User: My target is the FdxN element excision controlling factor protein from Leptolyngbya sp. NIES-2104, or possibly one domain of it. My binder is an antibody Fv.

Target: MSDRRYRNIILGVLQEIVARFQSTDSVRTVPVFDEAHNQYQILEIGWDESGNRIFQPIIHLELLEGKIWIQENVTDIDLAKELLEWDVDASDIVLGLHSPSLRRFSEYAID

Starting Fv: VH: EVKLVESGGGLGQPGGSLRLSCATSGFKFDHYSMNWARQPPGKALEWLGFIGVKFKGETTEYSASVKGRFTISRDNSQGILYLQMNTLRAEDSATYYCARTRNFALDYWGQGTSVTVSS VL: DVLMTQTPLSLPVSLGDQASISCRFSQSPEDPDLNNFLEWYLQKSGQSPKLLIYKVSNRASGVPDRFSGSGSGTDFTLKISRVEAEDLGVYYCFQITENSFTFGGGTKLEIK

Co-folded model of the target and the binder:
């Protein structure tokens, strides 16, 4: 039950974020959603104005054992707050990008 | 609007007790970890302790300076954070602040309540 | 015990100057992820502290871009590119350790 609902929430949140991040001529914002393996990623691909390569996940969410893991977020978007606003329980959110000892101090689950 | 308002400060006796309150509004209190900090007159800020969210057991952590003497608790239905200060010492004289943790930072602070422990 | 040292203790400036404030730790935390969490707070006279910088280099909401944070390991810096009167006060660095949180001793930014 929660896996299907959480999958739909992840897709909705990330699609909304992609709509906010407009691609430029030199840098594209690319969603990569693998529902079969519950891996949901937004990539930046291209070259910056200084000629440096850009190829990186800017957001990565994973649905694992009924919980949404935030595995990467290099944006200033508070992804966990976005998930709360979409009615995900705080106990079902894990800040996977942070160590277990740091998660003790968060509003969210340790694991 | 997030608001935190401390109260219960005043004059204490060495070896005595005081209980401070932090009334909160404008946010879902039980979703956030909360902190106490203090500042003796003319001195640096000192973090005192932390209390976690209900679903994680409301676990607490304390600075070494107050561990065993001070106890942090919370009333989630009223949105109030407490600091029970026992075995008061003169060095506990300070302005006491409550603060909310969000994203591992103390993003909102109260205005403080003053505690004076006569020596 | 992790000892935090802020320098300088007092930083007299003229308006428009650059300012640089340092925070140094006696040792790095055992958990390397904790190195990514250093904050700066400003406390103006008679006020409670306000968050300026979180996660070493991210500005809190409403904080002007003349404030920047940097650093890693045991050495962290707050820079103000062009000091304004509203920037005066005491700056504190703040870090999460394994079992606690720690403030630095403070740096008072004041007019020459």
């Amino acid at each position: 039950m929660s896996d299907r609902r959480y999958r739909n929430i992840i897709l909705g949140v990330l699609q909304e974020i992609v709509a906010r991040f407009q691609s430029t001529d030199s840098v594209r914002t690319v969603p990569v959603f693998d529902e079969a393996h519950n891996q949901y990623q937004i990539l930046e691909i291209g070259w910056d104005e200084s000629g440096n390569r850009i190829f990186q996940p800017i957001i990565h969410l994973e649905l694992l054992e009924g919980k949404i893991w935030i595995q990467e977020n290099v944006t200033d978007i508070d992804l966990a707050k976005e998930l709360l606003e979409w009615d995900v329980d705080a106990s079902d959110i894990v800040l996977g990008l942070h160590s277990p000892s740091l998660r003790r101090f968060s509003e969210y689950a340790i694991d | 609007e997030v608001k935190l308002v401390e109260s219960g400060g005043g004059l204490g006796q060495p070896g005595g007790s005081l209980r401070l309150s932090c009334a909160t509004s404008g946010f879902k209190f039980d979703h956030y970890s909360m902190n106490w900090a203090r500042q003796p007159p003319g001195k640096a800020l000192e973090w005192l302790g932390f209390i976690g969210v209900k679903f994680k057991g409301e676990t607490t952590e304390y600075s070494a300076s107050v561990k065993g003497r001070f106890t942090i608790s919370r009333d989630n239905s009223q949105g109030i954070l407490y600091l029970q200060m026992n075995t008061l010492r003169a060095e506990d004289s300070a302005t006491y602040y409550c603060a909310r943790t969000r994203n591992f930072a103390l993003d909102y602070w109260g205005q403080g309540t003053s505690v004076t422990v006569s020596s | 015990d992790v000892l935090m040292t802020q320098t300088p203790l007092s930083l007299p400036v003229s308006l428009g100057d650059q300012a640089s404030i340092s925070c140094r730790f006696s040792q790095s935390p055992e958990d390397p992820d904790l190195n990514n969490f250093l904050e700066w707070y400003l406390q103006k006279s008679g006020q409670s502290p306000k968050l300026l910088i979180y996660k070493v280099s991210n500005r809190a909401s409403g904080v002007p871009d003349r404030f920047s944070g940097s650093g890693s390991g045991t050495d962290f810096t707050l820079k103000i590119s062009r000091v304004e009167a509203e920037d005066l006060g005491v700056y504190y660095c703040f870090q999460i350790t394994e079992n606690s949180f720690t403030f630095g001793g403070g740096t008072k930014l004041e007019i020459k």

Where is the binding site?

Model: It centres on target residues L95 to I110, which include a short helix, and extends to patches around D78 and A90. All structures and binding effects here are computed predictions, not measurements. HC and LC mark the binder's heavy and light chains, each numbered sequentially.

User: Does HC F50->M favour or disfavour binding?

Model: It is predicted to do neither, so the starting design remains the incumbent, the best so far. In CDR-H2, phenylalanine and methionine both rest against target F105, suggesting that the flexible hydrophobic chain can replace the ring. HC F55 loses its contact with target E107 at no apparent cost.

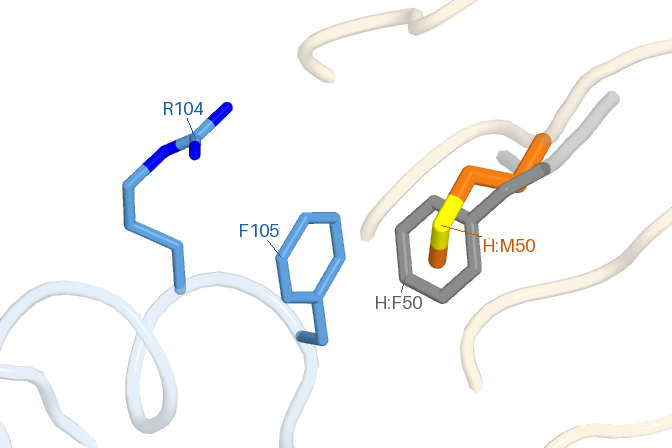
HC F50->M beside target R104 and F105, with the old side chain gray, the new one orange and target residues blue. Throughout, dashed lines are the polar contacts of just the one model drawn; only those that persist from model to model count as bonds in the text.

User: In what direction, if any, does HC F55->V move binding?

Model: Sharply downward, in the prediction. This CDR-H2 ring lies across target A90, S91, E107, Y108 and A109. Valine is probably too short to span them, but the mutant cannot be placed reliably, so its contacts are unknown.

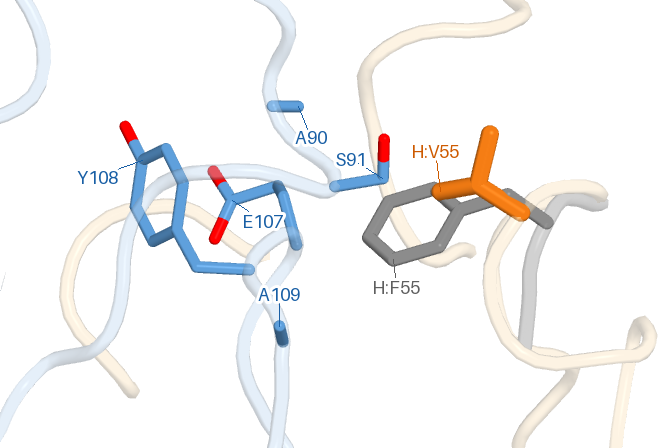
HC F55->V with target A90, S91 and E107 to A109.

User: A colleague asks how HC F55->Y compares with the incumbent. What is your opinion?

Model: It is expected to bind more poorly. Tyrosine still sits against target A90, S91 and Y108, and adds hydrogen bonds to the backbone of A90, E107, Y108 and A109. However, it gives up packing against E107 and A109. The new bonds may not repay that loss and the cost of stripping water from the hydroxyl.

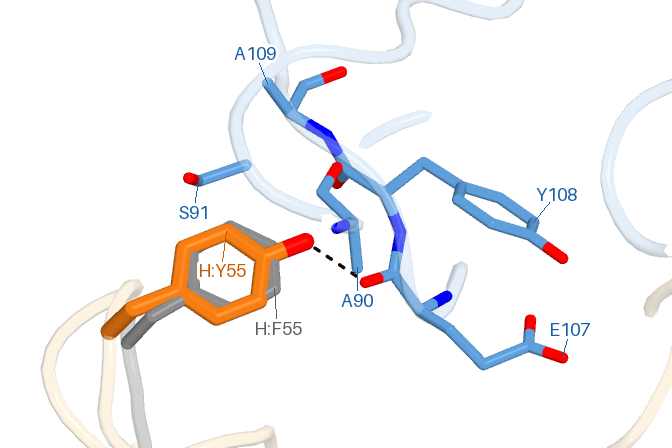
HC F55->Y with target A90, S91 and E107 to A109.

User: With LC L34->F, is binding tightened or loosened?

Model: Tightened, by the look of the prediction, and this mutant becomes the incumbent. The CDR-L1 leucine reaches only target L102, whereas phenylalanine covers S101, L102 and F105. Broader coverage of the helix plausibly outweighs two lost packing contacts, LC D33 with target S99 and LC I96 with target F105.

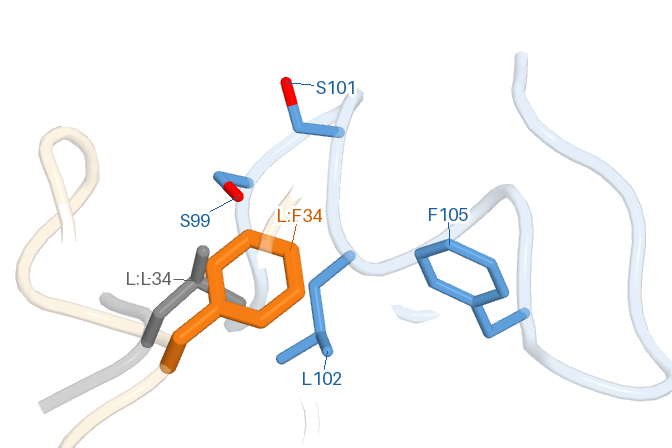
LC L34->F with target S99, S101, L102 and F105.

User: I need a binder at least as good as the incumbent. Does HC N103->R clear that bar?

Model: Yes, its predicted binding surpasses it, so the substitution is carried forward. In CDR-H3, asparagine hydrogen-bonds to target D78. Arginine instead lies along D78 and bonds to the backbone of D76, and its length and positive charge probably suit this acidic loop. Elsewhere, HC S33 gains packing against target E107, and HC E61 against target F105.

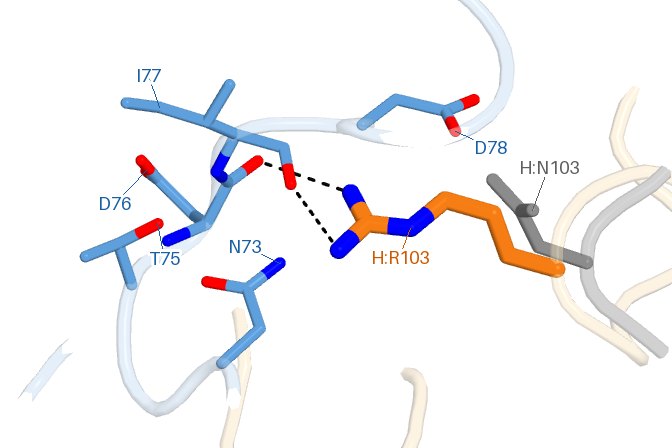
HC N103->R with target N73 and T75 to D78.

User: Which binds more tightly, HC R103->D or the incumbent?

Model: The incumbent does, as modelled. Aspartate loses arginine's hold on target D76 and D78 and finds no lasting partner, while LC D33 stops packing against target H98. A short, negative side chain is likely a poor match for an acidic loop.

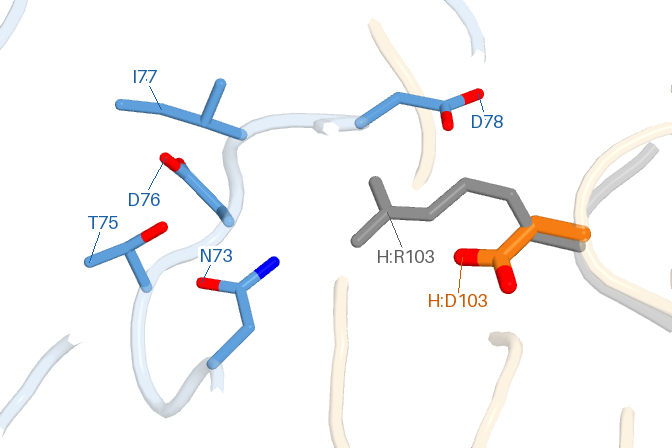
HC R103->D with target N73 and T75 to D78.

User: Does HC Y32->F + HC T101->R favour or disfavour binding?

Model: It strongly disfavours predicted binding. In CDR-H1, tyrosine grazes target K81 and E107, and phenylalanine only E107. In CDR-H3, threonine brushes target E107, and arginine brushes F105 instead.

The larger changes are indirect. HC S33 and HC V53 lose their contacts with target E107, including a hydrogen bond, although HC R103 gains a salt bridge to target D78. The disruption around E107 may explain the drop, but neither substitution can be blamed alone.

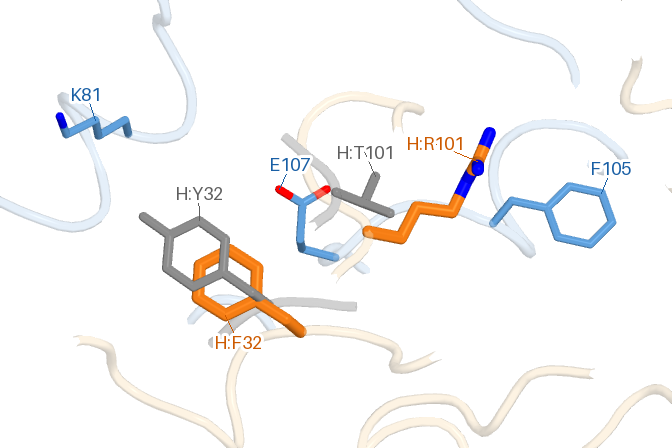
HC Y32->F + HC T101->R with target K81, F105 and E107.

User: Which way, if any, does HC F50->I move binding?

Model: Downward, by the prediction. Unlike phenylalanine or methionine, isoleucine makes no stable contact with target F105, perhaps because its branched chain has less reach. HC S33 and HC V53 also let go of target E107, and a new contact between LC D33 and target L102 apparently fails to compensate.

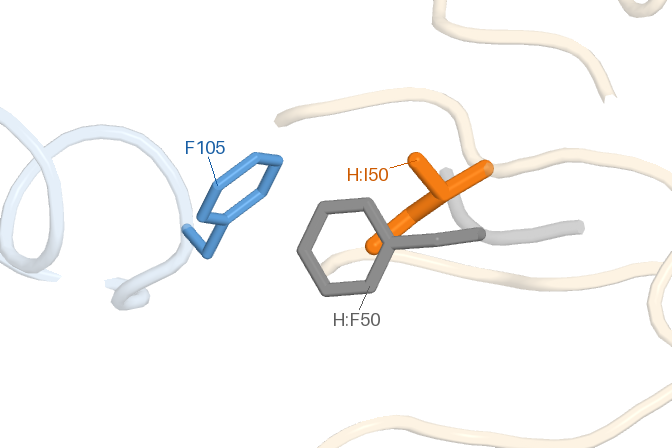
HC F50->I with target F105.

User: My colleague wonders whether HC K56->L binds more strongly, more poorly or comparably. Your view?

Model: More poorly, according to the prediction. This CDR-H2 lysine hydrogen-bonds to the backbone of target R103, R104, S106 and Y108, and leans on Y108 and I110. Leucine keeps only the I110 contact, and HC E61 parts from target F105. The likely problem is that leucine has no amino group to offer those backbone carbonyls.

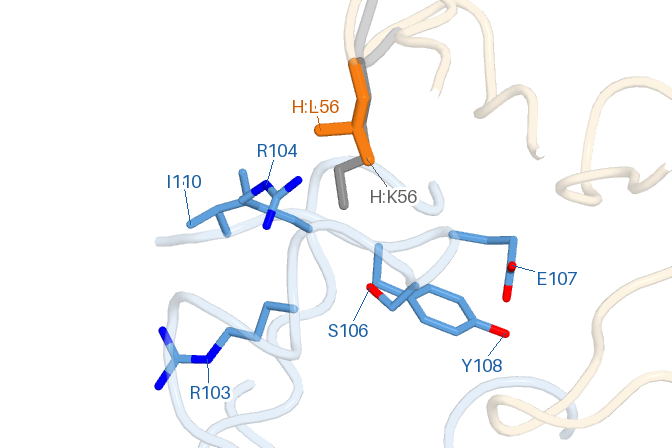
HC K56->L with target R103, R104, S106 to Y108 and I110.

User: Does HC Y32->H + HC S33->N tighten or loosen binding?

Model: It tightens modelled binding, making this mutant the incumbent. Histidine only skims target E107, where tyrosine skims K81 too. Serine hydrogen-bonds to E107 and packs against it. Asparagine keeps that packing, bonds to E107 through its own backbone, and adds a bond to the backbone of target F105. That extra bond could explain the gain, though this pair alone cannot separate the two substitutions.

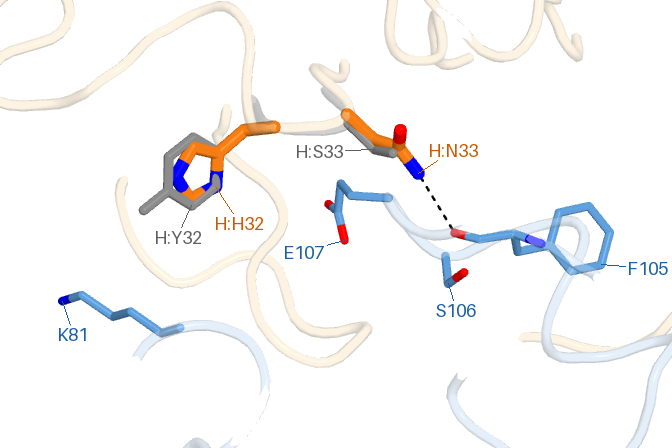
HC Y32->H + HC S33->N with target K81 and F105 to E107.

User: Is HC H32->Y at least as good as the incumbent?

Model: Yes, it roughly matches it in predicted binding, so the incumbent stays, with histidine. Tyrosine restores a glancing contact with target K81 alongside E107, and HC R103 gains a salt bridge to target D78. Since this reversal changes so little, HC S33->N probably accounts for the preceding gain.

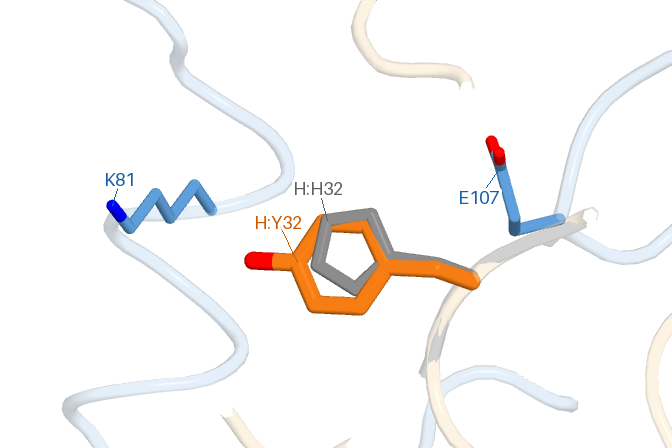
HC H32->Y with target K81 and E107.

User: Compare LC F101->W with the incumbent: which binds more tightly?

Model: Neither; they look equivalent in the prediction, and phenylalanine is kept. Both rings meet target F105 from CDR-L3, so the larger indole seems to fit without finding another partner.

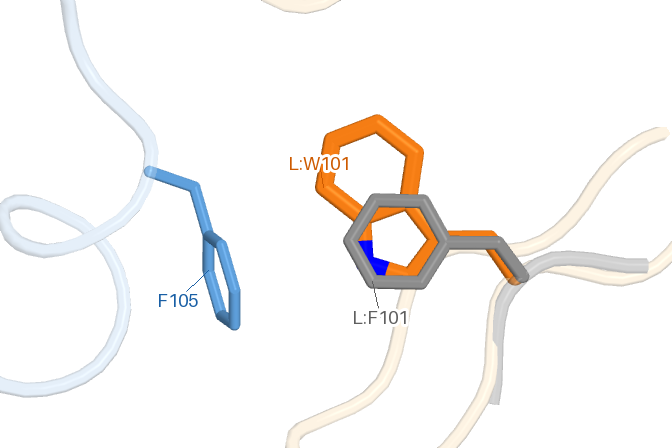
LC F101->W with target F105.

User: Comment on whether LC I96->V favours or disfavours binding.

Model: It is computed to do neither, leaving the incumbent in place. This CDR-L3 isoleucine has no persistent target contact in the incumbent, while valine settles against target F105. The contacts do not explain why that brings no benefit.

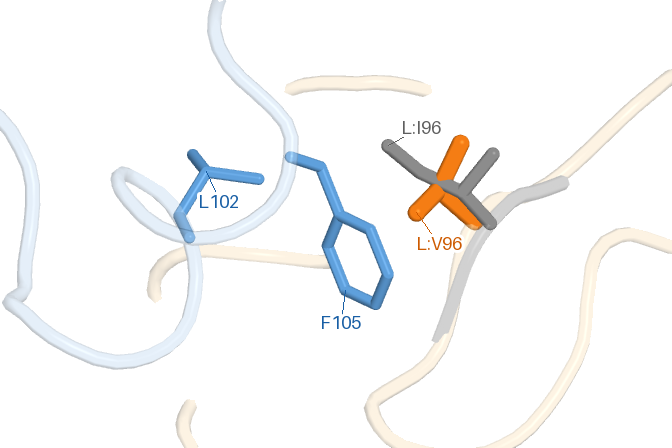
LC I96->V with target L102 and F105.

User: In what direction, if any, does HC F104->S shift binding?

Model: Downward, as predicted. The CDR-H3 ring nestles among target L95, H98, L102, F105 and S106, whereas serine scarcely reaches L102. A small polar group presumably leaves this largely hydrophobic patch unfilled.

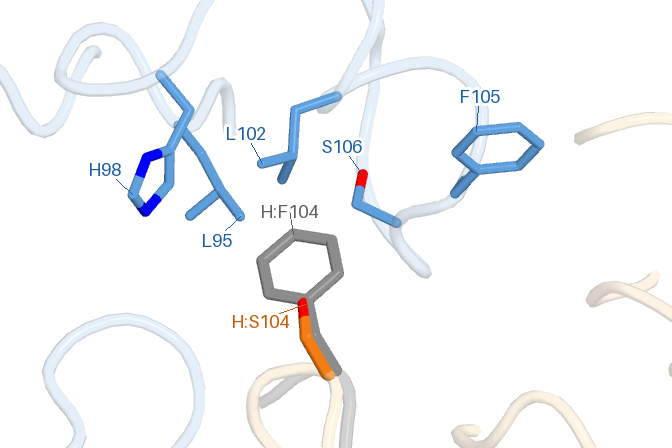
HC F104->S with target L95, H98, L102, F105 and S106.

User: What should I tell my colleague about HC H32->I against the incumbent?

Model: That it is expected to bind more poorly. Both side chains only graze target E107, but neighbouring HC N33 trades its backbone hydrogen bond to E107 for a bond to the backbone of target S106. Isoleucine's branching may shift CDR-H1 in a way that histidine and tyrosine do not.

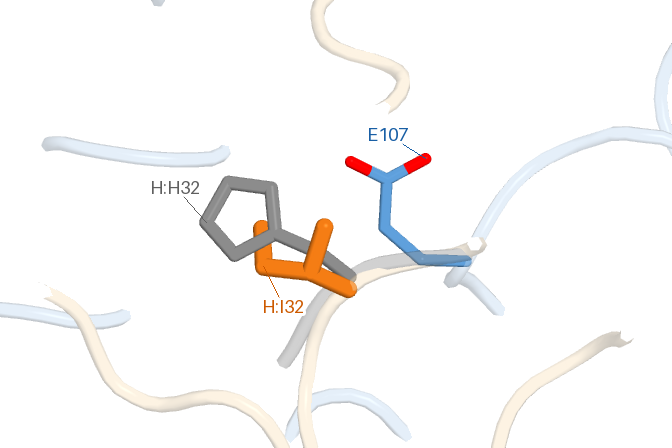
HC H32->I with target E107.

User: Which design is best overall, and what does this target want from a binder?

Model: The best carries HC Y32->H + HC S33->N + HC N103->R + LC L34->F. It is predicted to bind far better than the start, with a confidently modelled interface.

Final Fv: VH: EVKLVESGGGLGQPGGSLRLSCATSGFKFDHHNMNWARQPPGKALEWLGFIGVKFKGETTEYSASVKGRFTISRDNSQGILYLQMNTLRAEDSATYYCARTRRFALDYWGQGTSVTVSS VL: DVLMTQTPLSLPVSLGDQASISCRFSQSPEDPDFNNFLEWYLQKSGQSPKLLIYKVSNRASGVPDRFSGSGSGTDFTLKISRVEAEDLGVYYCFQITENSFTFGGGTKLEIK

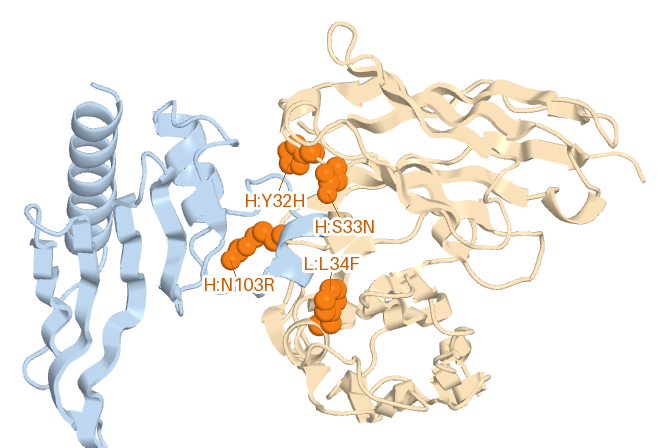
The whole final complex, with the target pale blue, the binder pale orange and side chains that differ from the start as orange spheres.

The predictions favour aromatic coverage of the target helix around L102 and F105, supplied by HC F104, HC F50, LC F34, LC F37 and LC F101. Methionine is tolerated at HC 50, and tryptophan at LC 101. HC 55 prefers phenylalanine for the patch between target A90 and Y108.

They also favour polar side chains that reach the target's backbone: lysine at HC 56, asparagine at HC 33 and, beside the acidic loop, arginine at HC 103. Salt bridges from HC E61 to target R104 and HC R102 to target D78, and hydrogen bonds from LC D31 and D33 around target H98 and S99, complete the main contacts, though no substitution tests them directly.

The predictions argue against small side chains at HC 55 or 104, tyrosine at HC 55, isoleucine at HC 32 or 50, leucine at HC 56, aspartate at HC 103, and the pair HC Y32->F + HC T101->R.